Swaps in a minibinder against a polymerase beta nucleotidyltransferase domain-containing protein

A tyrosine sits on one helix of the target, a polymerase beta nucleotidyltransferase domain-containing protein, with acidic residues nearby and a phenylalanine one turn along. The binder is a 66-residue miniprotein. All structures and outcomes here are computed, and none has been checked by experiment.

Target: MRSQASEDRGRMRDPESEIPEQERSLVENSRQAARRGEADVKRLLEKARADPEVLAIIQFGSTVRGEAREDSDIDVCLVFGLDETDRLALSRKWLEYAGLNLDLHVFGLLPLYIRRRILKEGRVLFCRDEDELYELAFRTAQAFEDYKHIYREYLEEVARAGP

Starting binder: QDETFYELMLKRAAKKFLEALRKGSGDDDVLERAFSQFKRIVPLNDDVDDNPLFKEVKYLYDRVRQ

Computed backbone of the complex, before any changes:
């Protein structure tokens, strides 16, 4: 299926190199892409620090878990100190940041299971108010436990009602 | 490297619990609430029984409640 033809030709052409020319070029491209990603995160952090409505910036996803491929985007979550139920206001804030070359998410707009994953595995890049962030985290944890409880009750009720 | 969100939450929860202990003196509602919040956060990252910080906080809580 996958061909190893490049190995055979690489061995014949460049015995002094430990890394074939194609692999060296891929490594350089990956390093350049990583530097671009770091620059975009730096720009995000500069903008966020100047915006009093930003409570925190949290990196998550495959890049945090060490599962990123070379072409993986950096998943970044914006946490605003706005009413987390005001989806219109959150979406307007998201648009202010949408010009950055990052995979940007807004915590209050994410599904509960993703928010829980961010709580568990996310890396905090910036936080304006640790107490406020803690209260948001606690509310999210509480909501997840309530969801599990409600879901369990629903399944029990369905089973009792029968077909 | 930088702190995980979970580590930040644990440190804040432990700090709130220790503050409740220090104020001490019979405000059991504050201490109970602080411990309850700590307990709710720990399971987000798996086994409660293997978390060293949880064990220490629980030990302190149990001693005060006796």
């Amino acid at each position: 299926m996958r061909s190893q033809a490049s190995e055979d030709r690489g061995r014949m052409r460049d015995p002094e190199s430990e890394i074939p020319e194609q692999e060296r070029s891929l490594v350089e491209n990956s390093r350049q892409a990583a530097r671009r990603g770091e620059a975009d995160v730096k720009r995000l952090l500069e903008k966020a620090r100047a915006d009093p409505e930003v409570l925190a910036i949290i990196q998550f996803g495959s890049t945090v878990r060490g599962e990123a491929r070379e072409d993986s985007d950096i998943d970044v979550c914006l946490v605003f100190g706005l009413d987390e139920t005001d989806r219109l206001a959150l979406s307007r804030k998201w648009l202010e940041y949408a010009g950055l070359n990052l995979d940007l998410h807004v915590f209050g707009l994410l599904p509960l299971y993703i928010r829980r994953r961010i709580l568990k595995e996310g890396r905090v890049l910036f936080c304006r108010d640790e107490d406020e962030l803690y209260e948001l985290a606690f509310r999210t944890a509480q909501a997840f436990e309530d969801y599990k409880h409600i879901y369990r009750e629903y399944l029990e009720e369905v089973a009792r009602a029968g077909p | 490297q930088d702190e995980t969100f979970y580590e930040l939450m644990l440190k804040r929860a432990a700090k709130k619990f220790l503050e409740a202990l220090r104020k001490g003196s019979g405000d059991d509602d504050v201490l109970e609430r602080a411990f309850s919040q700590f307990k709710r956060i720990v399971p987000l990252n798996d086994d409660v029984d293997d978390n060293p910080l949880f064990k220490e906080v629980k030990y302190l809580y149990d001693r005060v409640r006796q």

That tyrosine is Y134. Residues numbered above 100 belong to the target, and the rest to the binder unless stated. Each variant is compared with the parent sequence, the best design up to that point.

1. Q37R changes helix 2 of the starting binder, which has no reliable placement on the target and so no contacts to assign to Q37. The swap is predicted to strengthen binding and is kept. R37 hydrogen-bonds to Y134, lies against Y134 and F138, and forms a salt bridge with E135. A long side chain with a charged tip plausibly suits this mix of rings and polar groups.

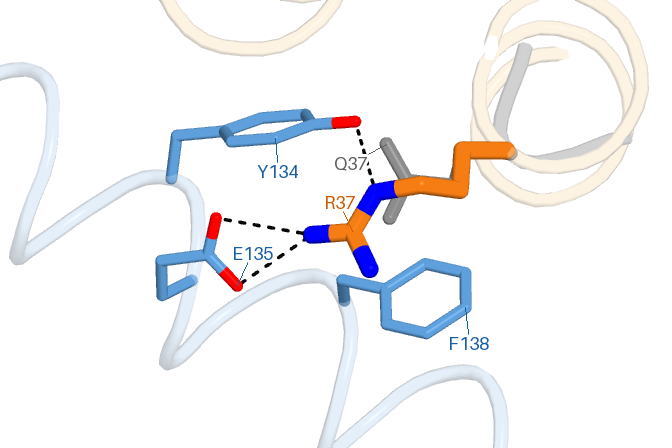
Q37R beside target Y134, E135 and F138; close-ups show the old side chain in gray, the new in orange and target residues in blue. Here and below, any dashes link polar atoms that lie close in one sampled model; a bond that most other predictions lack is treated as absent in the text.

2. D46L replaces a loop aspartate that forms a salt bridge with K120. Predicted binding weakens, and the swap is dropped. The binder no longer settles into a dependable position, perhaps because leucine cannot pair with the lysine's charge.

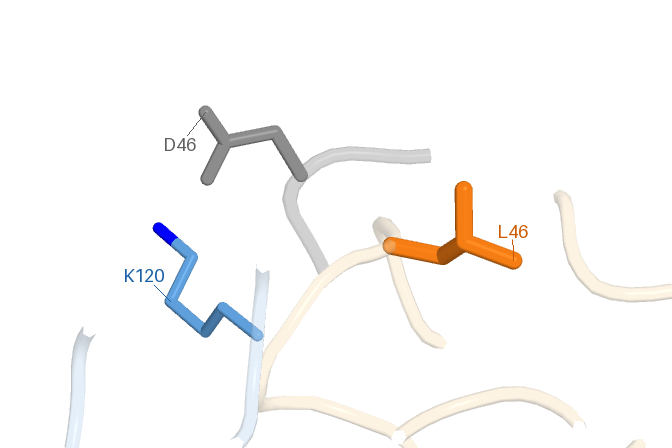
D46L and target K120.

3. R40I alters a helix 2 arginine lying against F138, A141 and E145. Binding is predicted to strengthen greatly, and this becomes the parent sequence. I40 keeps those neighbors and adds Q142, while I41 now reaches F138. The arginine made no salt bridge here, and a compact hydrocarbon probably fits the nonpolar F138 and A141 better.

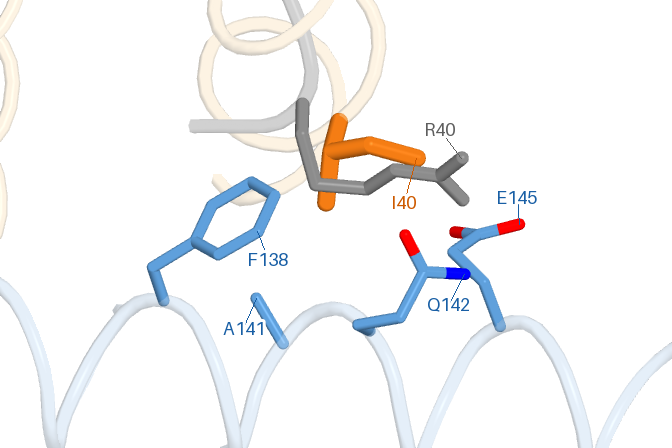
R40I with target F138, A141, Q142 and E145.

4. Y6F removes the hydroxyl from a helix 1 tyrosine whose backbone hydrogen-bonds to that of L119. The model predicts much weaker binding, so Y6 stays. F6 retains the backbone bond and touches K120, while the D2–R123 and N45–K120 contacts disappear, as does the packing of R37 against Y134. The contacts do not explain why the hydroxyl matters so much.

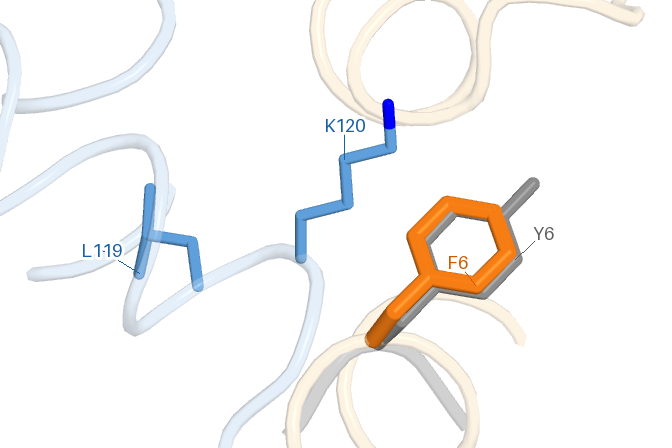
Y6F near target L119 and K120.

5. R37W+I41V changes two helix 2 residues that both rest on Y134 and F138, with R37 also paired to E135. The pair is predicted to weaken binding sharply and is discarded. W37 still meets both rings but cannot form the salt bridge, and the shorter V41 has no lasting contact. E3 also loses its backbone bond to V124. Either swap could be responsible.

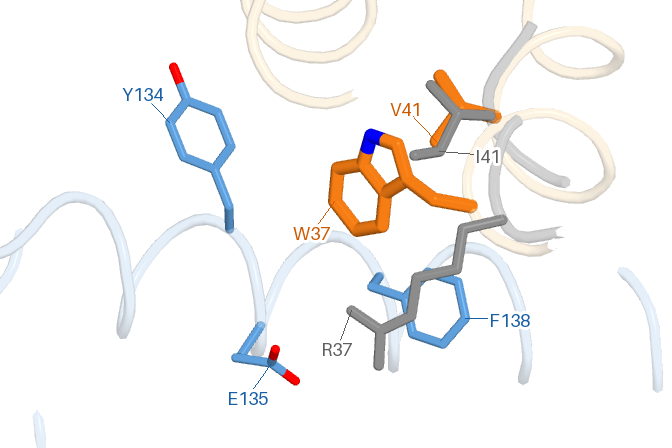
R37W+I41V with target Y134, E135 and F138.

6. F5L+R37E touches both helices. F5 nestles among the target's I58, I118, L119, V124, L133 and A137, with a backbone bond to G122, while R37 meets Y134, F138 and E135. Predicted binding strengthens, and both swaps are carried forward. L5 gives up I58 and A137 but keeps the rest of this hydrophobic pocket. E37 hydrogen-bonds to Y134 and leans on F138, so the salt bridge from this position appears dispensable. Neither swap can be credited alone.

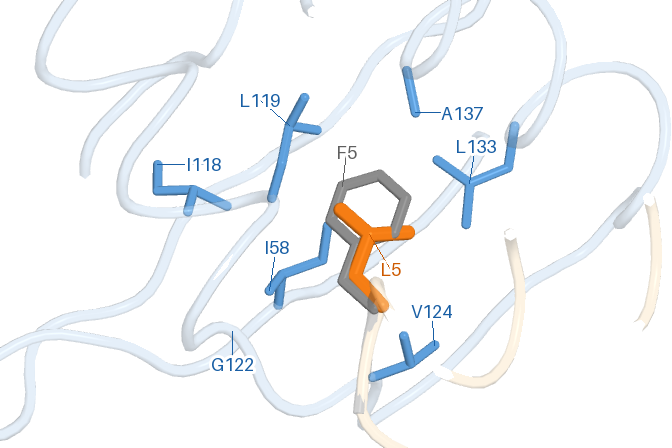
F5L among target I58, I118, L119, G122, V124, L133 and A137.

7. D2N+L5A changes a loop aspartate touching L125 and the leucine in the pocket. A large weakening of binding is predicted, and the parent sequence stands. N2 makes a hydrogen bond with R123 that involves the backbone. A5 keeps the G122 bond but, of the pocket's side chains, reaches only L119. The emptied pocket is the likelier cause, though this variant cannot separate the two.

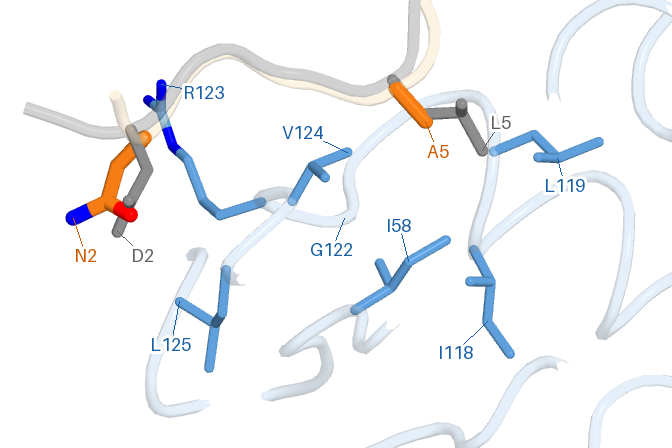
L5A and D2N with target I118, L119 and G122 through L125.

8. R33Y+N45W places aromatic rings on helix 2, where R33 only grazes E135 and N45 lies against K120, hydrogen-bonding to its backbone. Binding is expected to be far weaker, and neither swap is kept. Y33 finds no steady partner, and W45 stays beside K120 without the hydrogen bond. Tryptophan may be too bulky there, but its effect is not isolated.

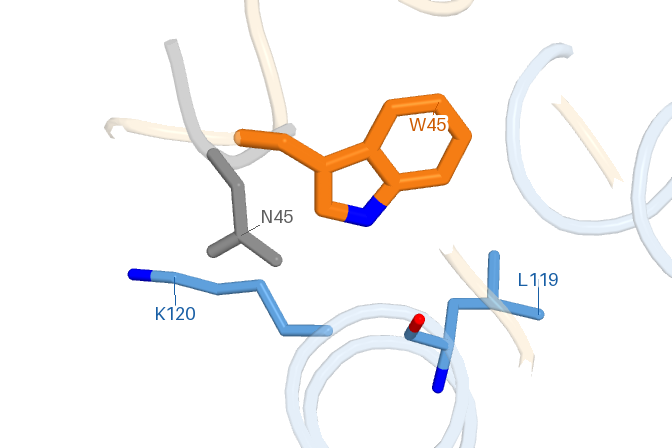
N45W next to target L119 and K120.

9. M9F replaces a helix 1 methionine resting on Y134 and A137. The swap is predicted to weaken binding severely and is rejected. F9 adds L119 and L133, but helix 2 loses the I41–F138 and L44–L119 contacts and the N45 hydrogen bond. The rigid ring may nudge that helix aside where flexible methionine leaves it room.

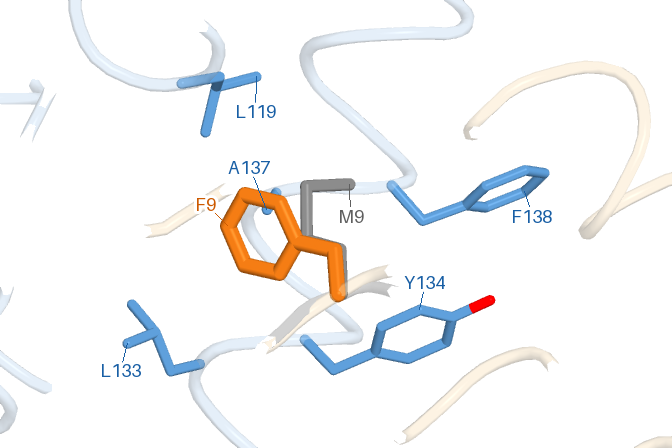
M9F with target L119, L133, Y134, A137 and F138.

10. D2Y+Y6S changes the aspartate beside L125 and the tyrosine bonded through its backbone to L119. The prediction is weaker binding, leaving the parent sequence unchanged. Y2 spreads over R123, V124 and L125. S6 keeps the L119 bond and hydrogen-bonds to the backbone of K120, while N45 loses hold of that lysine. The new contacts apparently do not repay the losses.

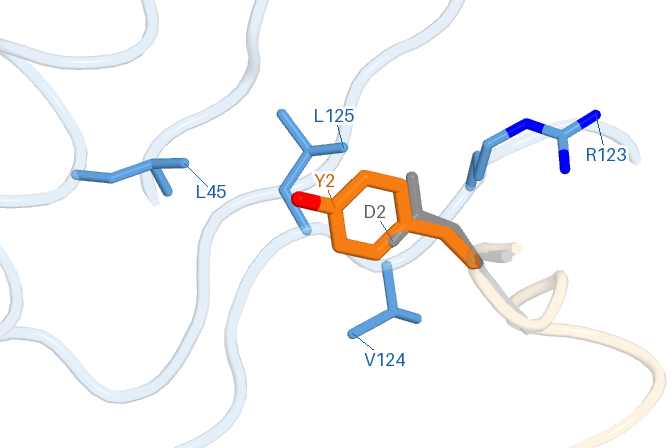
D2Y along target R123, V124 and L125.

11. L5A, alone this time, shortens the side chain held by I118, L119, V124 and L133. Predicted binding weakens drastically, so L5 remains. A5 again keeps only L119 and the G122 backbone bond, and L44 slips off L119. This swap is enough to account for a loss like that in variant 7, probably by leaving the pocket unfilled.

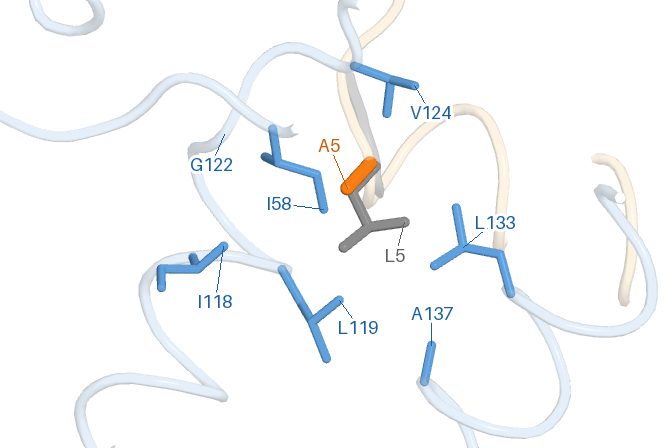
L5A with target I58, I118, L119, V124 and L133.

12. L8M+L44A changes a helix 1 leucine against E130 and a helix 2 leucine against R116, L119 and K120. Together they are predicted to weaken binding greatly and are set aside. M8 shifts to L133, A44 makes no stable contact, and N45 leaves K120. Losing the nonpolar cover at position 44 is a plausible cause, although M8 may contribute.

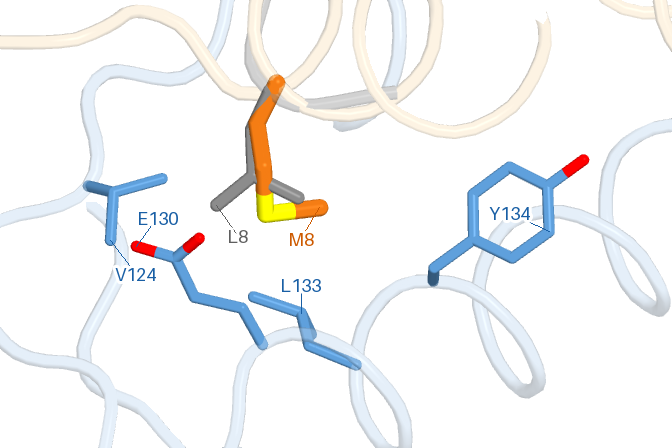
L8M near target V124, E130, L133 and Y134.

13. L5G removes the side chain that contacts I118, L119, V124 and L133. Modelled binding is far weaker, and the leucine is retained. The binder has no trustworthy placement at all. Glycine offers the pocket nothing and may also loosen the start of helix 1.

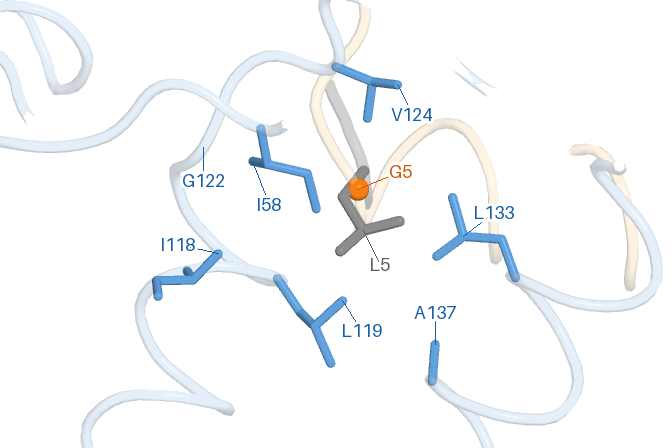
L5G with target I58, I118, L119, V124 and L133.

14. T4E changes a loop threonine that merely brushes G122, R123 and V124. Predicted binding is essentially unchanged, and T4 stays. E4 brushes the same residues and forms no salt bridge with R123, suggesting that this side chain contributes little to the interface.

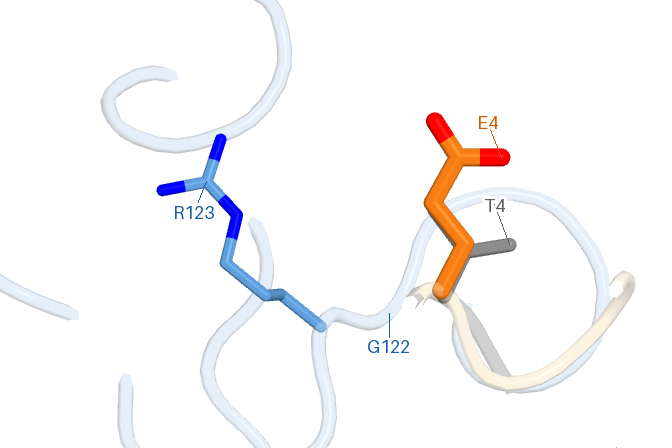
T4E beside target G122 and R123.

15. R12Q replaces a helix 1 arginine that pairs with D131 and lies against Y134. Binding is predicted to hold about level, and the swap is not adopted. Q12 hydrogen-bonds to D131 and touches E130 and Y134. A neutral hydrogen-bond donor seems able to stand in for the charge.

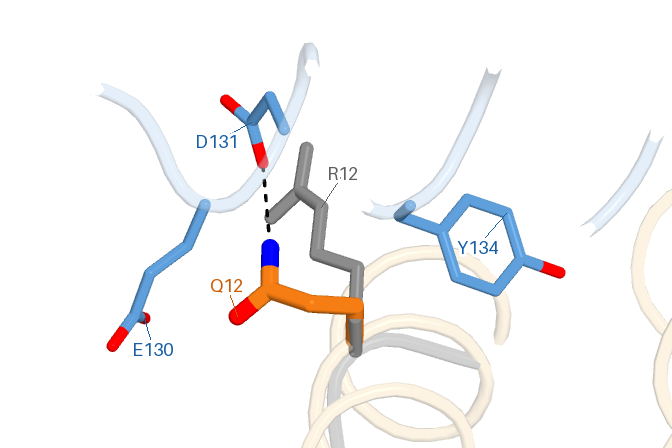
R12Q with target E130, D131 and Y134.

16. N45K changes the asparagine that rests on K120 and bonds to its backbone. The predicted effect on binding is negligible, so the parent sequence stays. K45 still touches K120 without the hydrogen bond. Losing that bond is therefore unlikely, by itself, to explain variants 8 to 12.

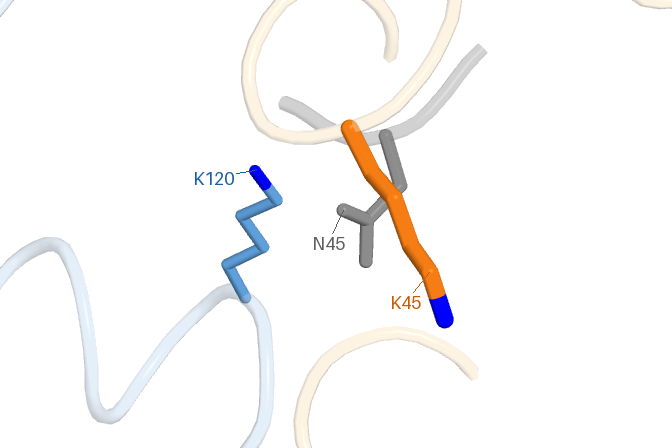
N45K against target K120.

17. D2Y+R33Y combines swaps at the aspartate touching L125 and the arginine skimming E135. Predicted binding stays much the same, and the pair is not carried forward. Y2 lies on V124 and L125, and Y33 just reaches F138. Their tolerance here points to N45W in variant 8 and Y6S in variant 10 as the costly swaps, though neither is tested alone.

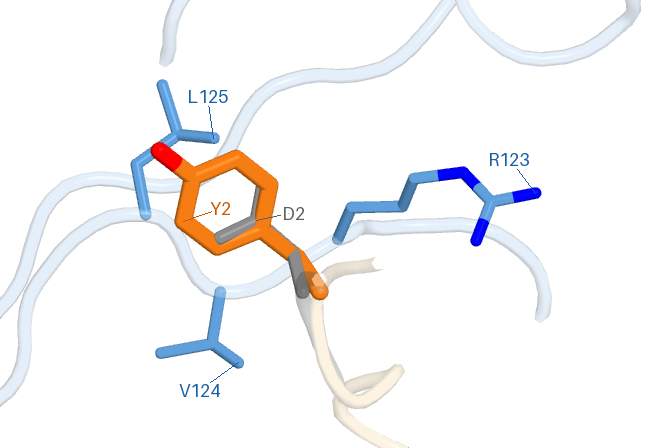
D2Y with target R123, V124 and L125.

The best design is variant 6, which differs from the start by F5L+Q37E+R40I. It is predicted to bind far more strongly than the starting binder, with a confidently modelled interface.

Final binder: QDETLYELMLKRAAKKFLEALRKGSGDDDVLERAFSEFKIIVPLNDDVDDNPLFKEVKYLYDRVRQ

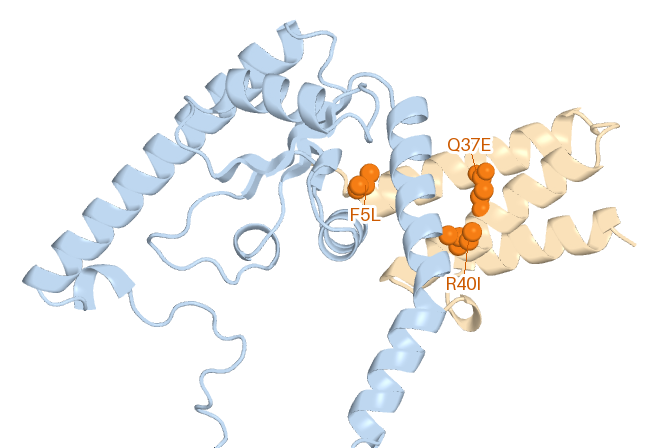
The final complex, with the target pale blue, the binder pale orange and side chains that differ from the start as orange spheres.

The predictions favor a binder that covers two nonpolar areas of this target. The pocket formed by I118, L119, V124 and L133 wants a sizeable hydrophobic side chain at binder position 5, leucine in the best design. Around it, the backbones of E3, L5 and Y6 hydrogen-bond to V124, G122 and L119. The helical face bearing Y134, A137, F138 and A141 favors flexible methionine at 9 and isoleucine at 40, the clearest single improvement to an already placed binder. I41 and L44 also look worth keeping, although each is changed only as part of a pair.

Polar partners offer more latitude. Arginine and glutamate at 37 can each hydrogen-bond to Y134, arginine or glutamine at 12 can meet D131, and positions 2, 4 and 33 appear tolerant. The predictions disfavor alanine or glycine at 5, replacing Y6, phenylalanine at 9, leucine at 46 and, less certainly, tryptophan at 37 or 45. Extra contacts from a larger side chain are no assurance of stronger predicted binding when its neighbors lose theirs.